Researcher: The target is a Coregonus protein containing an S100/CaBP-9k-type calcium binding subdomain: MAEQHSDLENAINTLVTQFHAAAANNGPTLQTEEFKGLLSSQLPNLVNTGGSEQGLGEVMKQMGVPDGEGITFKHFWGLIQSLATTQYGRLSSEKVSKCDCVLL

The starting antibody Fv, numbered sequentially along each chain, is: VH: QVQLQESGPGLVEPSGTLSLTCAVSGGSISGLFIWTWVRQTPGTGLEWIGEIFYSESAEYNPSLKSRVTISVDKSKNQFSLKLSSVIAADTAAYYCARWSVYSMALDYWGQGTLVTVSS VL: DIQMTQSPSSLSASVGDRVSITCRASQNILFWLNWYQQKPGKAPKLLINAQGTRASGVPSRVSGSGSGTDFTLTISSLQSEDFATYYCQQFVGIPETFGQGTKVEIK

The two are predicted to dock like this:
Amino acid sequence: MAEQHSDLENAINTLVTQFHAAAANNGPTLQTEEFKGLLSSQLPNLVNTGGSEQGLGEVMKQMGVPDGEGITFKHFWGLIQSLATTQYGRLSSEKVSKCDCVLL
Amino acid sequence: QVQLQESGPGLVEPSGTLSLTCAVSGGSISGLFIWTWVRQTPGTGLEWIGEIFYSESAEYNPSLKSRVTISVDKSKNQFSLKLSSVIAADTAAYYCARWSVYSMALDYWGQGTLVTVSS
Amino acid sequence: DIQMTQSPSSLSASVGDRVSITCRASQNILFWLNWYQQKPGKAPKLLINAQGTRASGVPSRVSGSGSGTDFTLTISSLQSEDFATYYCQQFVGIPETFGQGTKVEIK
Repeated sequence: MAEQHSDLENAINTLVTQFHAAAANNGPTLQTEEFKGLLSSQLPNLVNTGGSEQGLGEVMKQMGVPDGEGITFKHFWGLIQSLATTQYGRLSSEKVSKCDCVLL
Repeated sequence: QVQLQESGPGLVEPSGTLSLTCAVSGGSISGLFIWTWVRQTPGTGLEWIGEIFYSESAEYNPSLKSRVTISVDKSKNQFSLKLSSVIAADTAAYYCARWSVYSMALDYWGQGTLVTVSS
Repeated sequence: DIQMTQSPSSLSASVGDRVSITCRASQNILFWLNWYQQKPGKAPKLLINAQGTRASGVPSRVSGSGSGTDFTLTISSLQSEDFATYYCQQFVGIPETFGQGTKVEIK
């Protein structure tokens, strides 16, 4: 039985599948290098690391990734929410409340 | 309404394997959810055991990782827990639960099932 | 592991009282903390998620605040149905961890 999905449901499913596709051996977390690859290939225009390890480290810190731990999908979803909030503010010309966004 | 229900043997012998199934009804196991096992004892409180995606990618509590497997049965709309080499300290109430991207939390829980490890 | 420490372990209060429960993380977890309520013989149930959103059916007298390492659940006017044990949970580190619980008894 084929399941029909809206464009928005498909977009969110794509986030899940792209996250897992970036993980070697279908692991549950991304190593830093895998995460860098995901950002550069899938989010090059929305996430700016300055092309440096320091910039990537700042993104991971803003996502709440504990030192020495891999990136979970829950961290990644948090980043997506932050990006969506930022894009909403830009497109609507309205101020977006900082209280509603993790990545300040 | 999504509902989760644990099932499995309530008594397991030491050194045996604890095996539980969580049946999901009122919704699909596929989608934007992470399927989770949590256990509870009066002494240790709530303990996260691990979680699994529909894709079968799984993450486990490091303290249990050598003994635990979580699996998905897509055709039965179920996920399961196996914990091998059980000891008395594994006696607990076991809950299945759903993590949702929408709530970013464990928003639905099963009623729980008590598993006793006793000879 | 990220340790979650709740205070107090238990409290007794009267209907109508304002009560607060604190949860402290052993390291910065930003705001990635959920609150759950558990009544005797029942599974935990979600109260407030990390975004401060109350779960369906949770009254407005229940609210959460805090970030970083210090978090507070507040019940502004305690009711008889609030008699339960409350747990915080972080989900930013692996393993995910819960506080030890705070039992609220109505006196």

Modeller: Every structure and outcome here is predicted, and none comes from measurement.

Researcher: Gain, loss or no change from VH S57N?

Modeller: No predicted change. In CDR-H2, serine's hydrogen bond to the target N26 backbone gives way to asparagine resting against target H20. The trade seems about even, and serine stays.

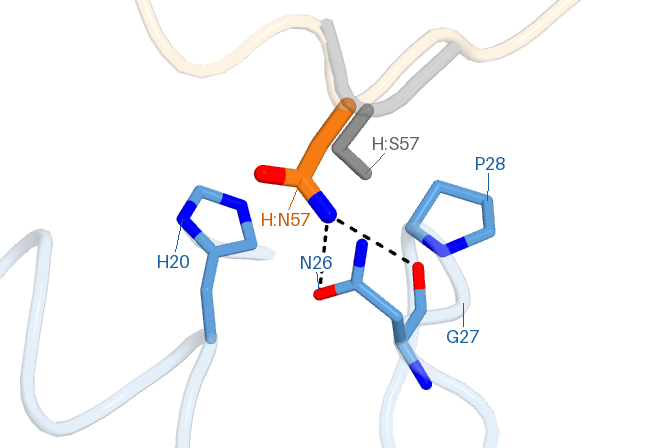
VH S57N near target H20 and N26, with the old side chain gray, the new orange and target residues blue. These views use one predicted model apiece and draw its polar contacts as dashes; the text goes by what most predictions agree on, which may be fewer bonds.

Researcher: Does VL W32Y make a tighter or a looser binder?

Modeller: Tighter, as modelled. This CDR-L1 residue keeps its hydrogen bond to the target M63 backbone and swaps contact with G78 for packing against M63 and H75. The smaller ring may fit better while still supplying a donor. This design becomes the incumbent.

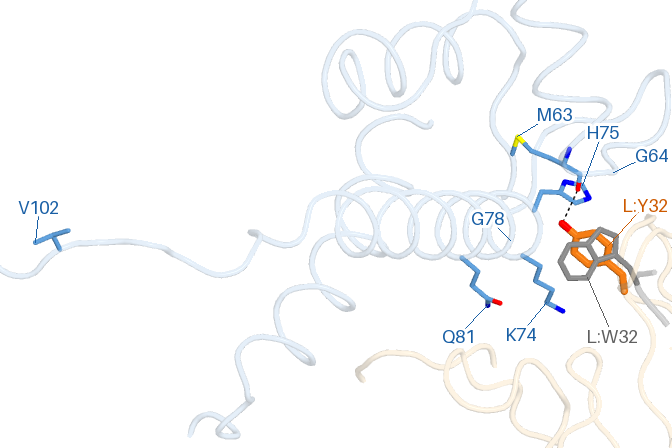
VL W32Y among target M63, H75 and G78.

Researcher: True or false: VH V101T with VL V92S strengthens binding.

Modeller: False; predicted binding weakens. In CDR-H3, threonine keeps valine's contacts with target F73 and W77. In CDR-L3, serine hydrogen-bonds to the target G64 backbone where valine packed. Burying hydroxyls in place of nonpolar groups may be costly, though either substitution could be responsible.

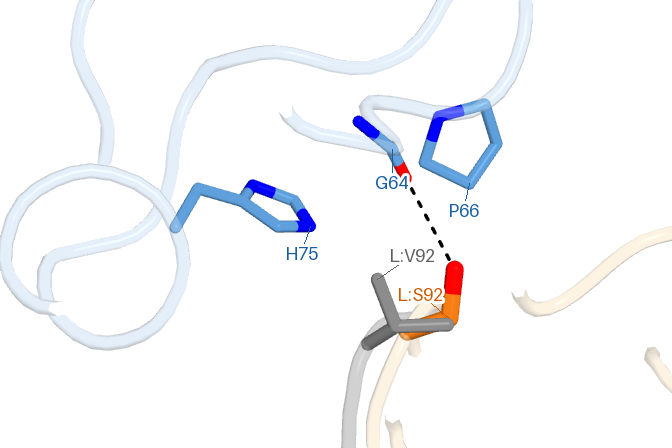
VL V92S beside target G64, P66 and H75.

Researcher: Summarise the consequence of VH F53Y with VL F91Y.

Modeller: Reduced binding is predicted. VH 53 still lies against target H20 and F73, and VL 91 against K74, but neither new hydroxyl finds a target partner. Hydrogen bonds from the VH V101 backbone to target W77 and from VL Q51 to target Q81 disappear, suggesting a disturbed fit.

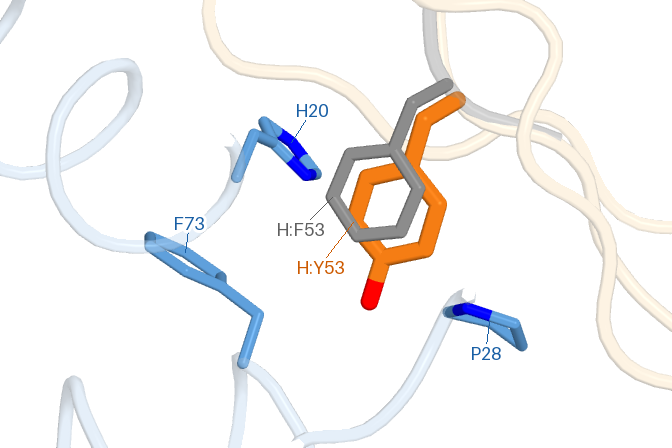
VH F53Y near target H20, P28 and F73.

Researcher: Would binding be better or worse after VH F53M with VL Q51L?

Modeller: Worse, the model suggests. Methionine reaches the same target H20 and F73, but has no flat ring to offer them. Leucine in CDR-L2 cannot keep glutamine's hydrogen bond to target Q81. Either could explain the loss.

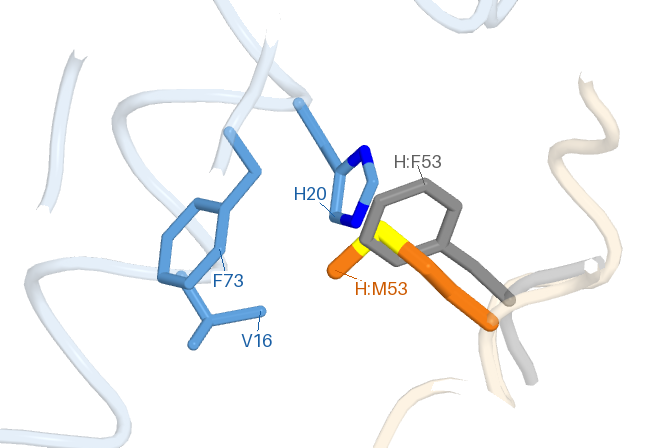
VH F53M near target V16, H20 and F73.

Researcher: Is VH M104L with VL Y32W a gain, a loss or neither?

Modeller: A predicted loss. Leucine in CDR-H3 meets target Q81 where methionine met W77. Tryptophan returns to target G78, giving up tyrosine's contacts with M63 and H75. That agrees with the earlier preference for tyrosine, leaving leucine's share unclear.

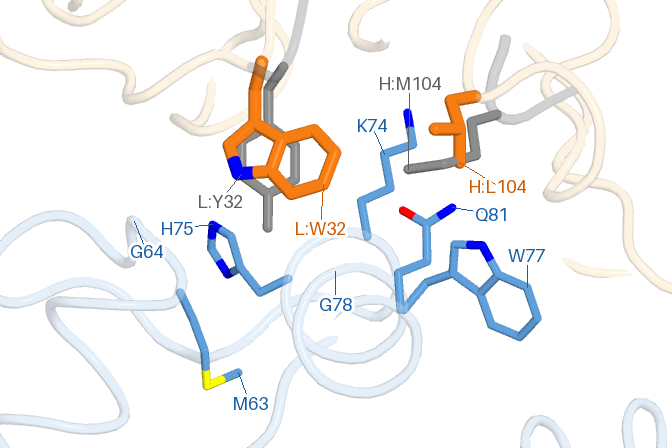
VL Y32W and VH M104L with target M63, H75, W77, G78 and Q81.

Researcher: Against the incumbent, is VH S30Y with VH G31S tighter or looser?

Modeller: Predicted to be tighter. Neither old CDR-H1 residue holds a steady target contact. Now tyrosine lies against target H5 and N13, while serine hydrogen-bonds to N13 and touches V16. Covering more of this helix plausibly helps, and both pass into the new incumbent.

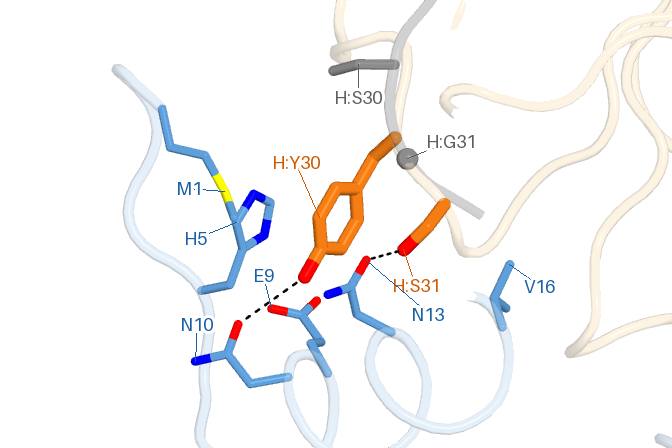
VH S30Y and G31S near target H5, N13 and V16.

Researcher: True or false: VH V101K with VL V92T improves binding.

Modeller: False; predicted binding is far weaker. The model cannot place this design reliably, so its contacts are unknown. A charge where VH V101 met target F73 and W77 is a likely problem, but threonine may contribute.

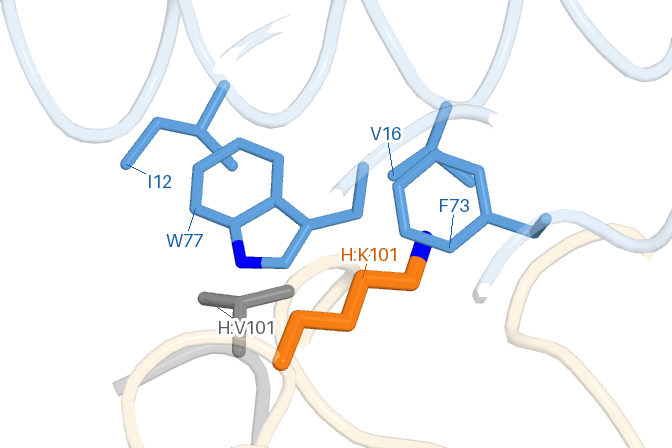
VH V101K laid onto the earlier design's pose, near target I12, V16, F73 and W77.

Researcher: What follows from VL L30T with VL Y32F?

Modeller: Lower predicted affinity. Threonine only grazes target G64, which leucine covered. Phenylalanine keeps target H75 but loses both the packing and the hydrogen bond at M63. Together they seem to loosen CDR-L1's hold.

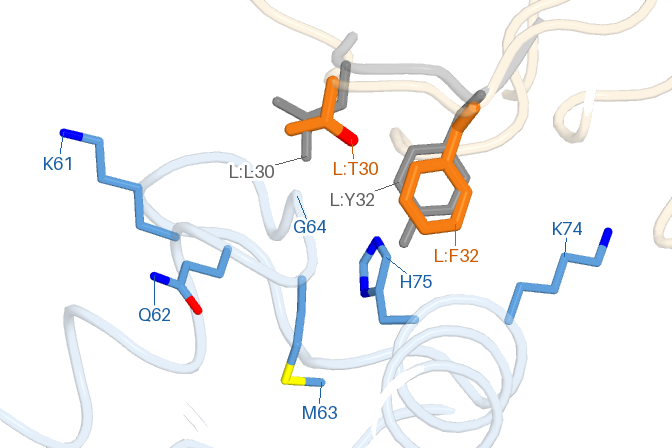
VL Y32F and L30T near target M63, G64 and H75.

Researcher: Better or worse after VH S55T?

Modeller: Neither; predicted binding is similar. Serine only brushes target H20 and N26, whereas threonine hydrogen-bonds to H20, packs against it and bonds to N26 through its backbone. The extra contacts bring no clear benefit, so the incumbent stands.

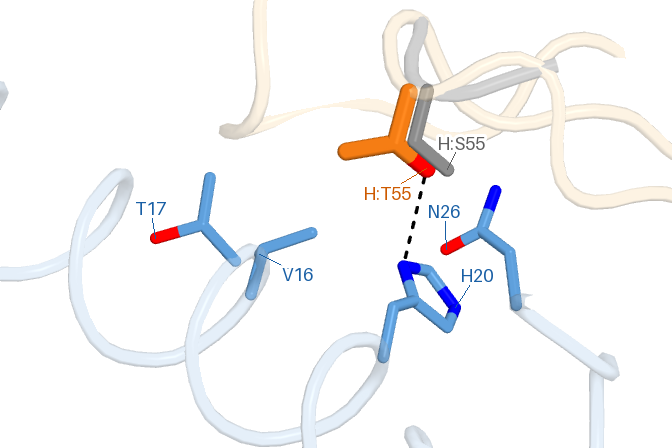
VH S55T beside target H20 and N26.

Researcher: Gain, loss or no change from VH L32M with VH S55T?

Modeller: A computed gain. Methionine touches target E9 and I12, as leucine did. Threonine repeats its contacts with target H20 and N26 and adds T17. Since S55T alone is neutral, flexible methionine seems to matter, by itself or through the pairing, though its contacts do not show how. Both join the incumbent.

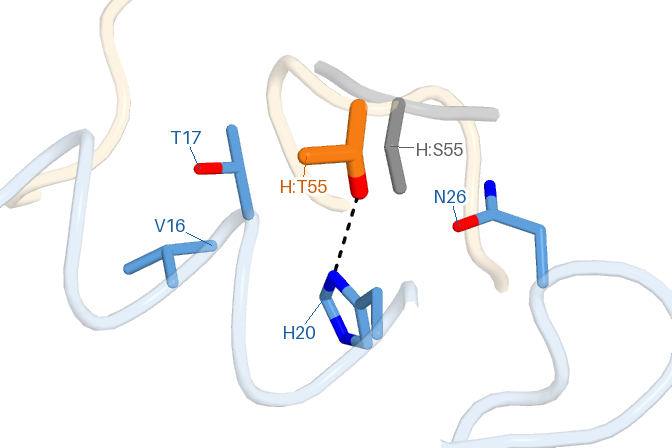
VH S55T with target V16, T17, H20 and N26.

Researcher: Is VH Y30T with VH V101L tighter or looser?

Modeller: Much looser in the prediction. Short threonine abandons tyrosine's contacts with target H5, E9, N10 and N13, and neighbouring VH S31 loses N13 and V16. Leucine keeps target W77 but trades I12 for F73. The retreat of CDR-H1 is a plausible cause, though leucine's bulk could also count.

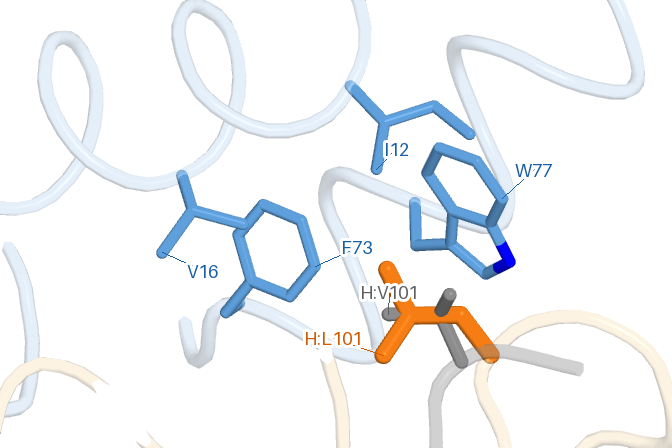
VH V101L among target I12, V16, F73 and W77.

Researcher: True or false: VH W99E strengthens binding.

Modeller: False; predicted affinity falls sharply. Tryptophan in CDR-H3 lies against target K74, and glutamate forms a salt bridge with it instead. That lysine already pairs with VH E51 and VL E96, so another acid may add less than the ring provided. VH Y30 also loses target H5, E9 and N10, hinting at a wider shift.

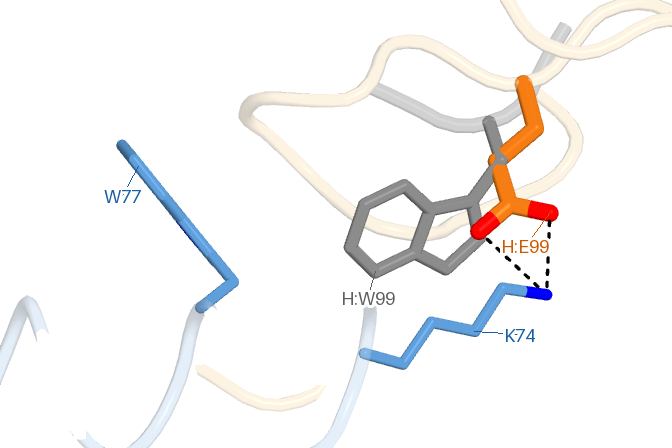
VH W99E beside target K74 and W77.

Researcher: Summarise the effect of VL F91D.

Modeller: Essentially unaltered binding is predicted. Aspartate touches target K74 as phenylalanine did, without a salt bridge, and VL Y32 loses its packing on target M63 and H75. The contacts do not explain this tolerance. Phenylalanine stays.

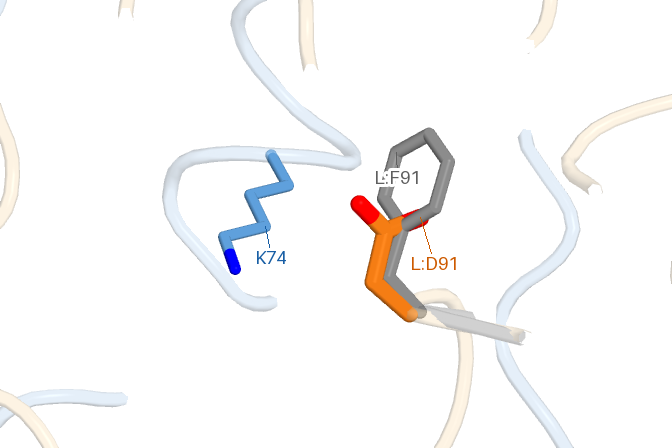
VL F91D beside target K74.

Researcher: Would VH E56D bind better or worse?

Modeller: It is expected to be similar. Glutamate in CDR-H2 only skims target N26, and the shorter aspartate makes no lasting contact. Little seems at stake, and the incumbent remains.

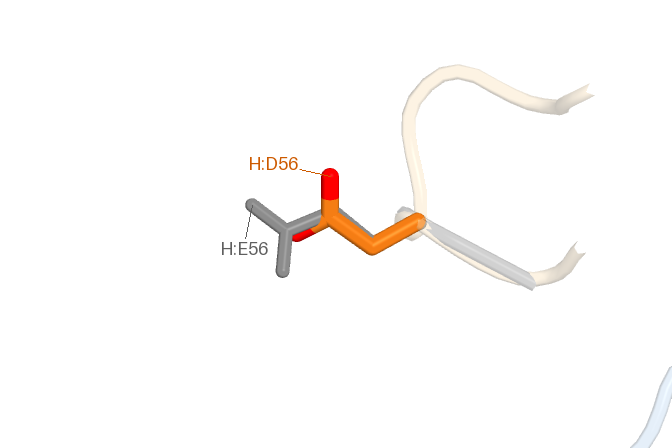
VH E56D, with no target residue close enough to draw.

Researcher: Gain, loss or no change from VH W99Q with VL Y32F?

Modeller: A large predicted loss. Glutamine hydrogen-bonds to target K74 in place of tryptophan's packing, and phenylalanine again lets go of target M63. VH Y30 sheds the same contacts as with W99E. The effects are entangled, but polar pairing again seems a poor replacement for tryptophan.

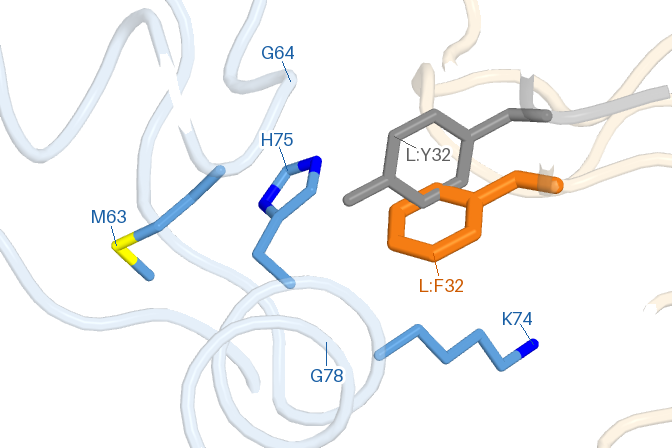
VL Y32F near target M63, K74 and H75.

Researcher: Tighter or looser with VH E51S and VH T55Y?

Modeller: Far looser, as computed. Serine forfeits the salt bridge to target K74. Bulky tyrosine leaves target H20 and N26, lying along N13, V16 and T17 and hydrogen-bonding to N13. Either the lost charge pair or the displaced CDR-H2 contacts could account for it.

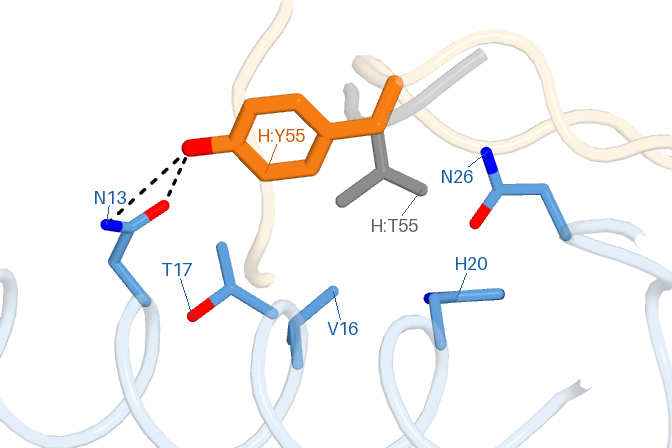
VH T55Y with target N13, V16, T17, H20 and N26.

Researcher: True or false: VL Q27F strengthens binding.

Modeller: False; predicted binding is essentially unchanged. Phenylalanine in CDR-L1 rests on target P66, which glutamine hardly reached. The contact may be too peripheral to matter, and glutamine stays.

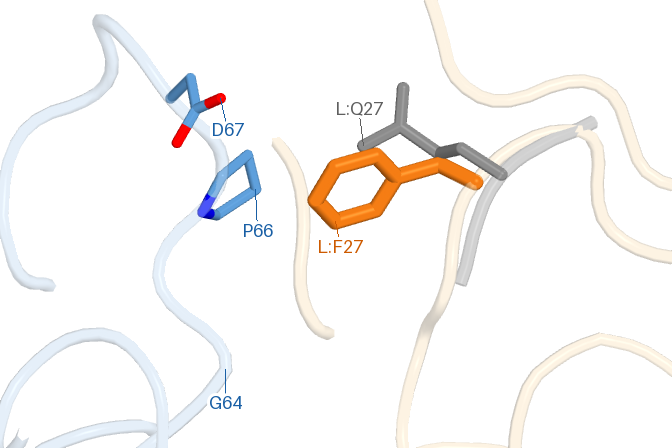
VL Q27F near target G64, P66 and D67.

Researcher: Which design is best overall?

Modeller: The one carrying VL W32Y and VH S30Y, G31S, L32M and S55T. It is predicted to bind far better than the start, with a confidently modelled interface: VH: QVQLQESGPGLVEPSGTLSLTCAVSGGSIYSMFIWTWVRQTPGTGLEWIGEIFYTESAEYNPSLKSRVTISVDKSKNQFSLKLSSVIAADTAAYYCARWSVYSMALDYWGQGTLVTVSS VL: DIQMTQSPSSLSASVGDRVSITCRASQNILFYLNWYQQKPGKAPKLLINAQGTRASGVPSRVSGSGSGTDFTLTISSLQSEDFATYYCQQFVGIPETFGQGTKVEIK

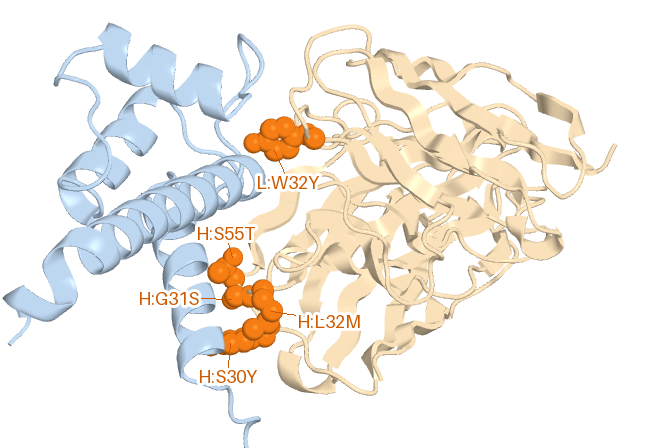
The final complex, with the target pale blue, the binder pale orange and side chains that differ from the start as orange spheres.

Researcher: What does this target want from a binder?

Modeller: The predictions favor enclosing target K74 with tryptophan at VH 99 and acids at VH 51 and VL 96, although VL 96 is never varied. Along target H5 to V16, they favor tyrosine, serine and methionine at VH 30 to 32. Target H20 and F73 appear to suit phenylalanine at VH 53, with a small hydroxyl residue at VH 55 reaching H20. Valine at VH 101 fits target I12 and W77. Around target M63, G64 and H75, the preference is tyrosine at VL 32 with nonpolar residues at VL 30 and 92. Several of these preferences rest on paired substitutions and are less certain.

The predictions argue against polar replacements at VH 99 and 101, shrinking VH 30, and losing the VH 51 acid while enlarging VH 55. The substitutions tried at VH 56, VH 57, VL 27 and VL 91 alone make little predicted difference, so an added contact does not by itself make a better design.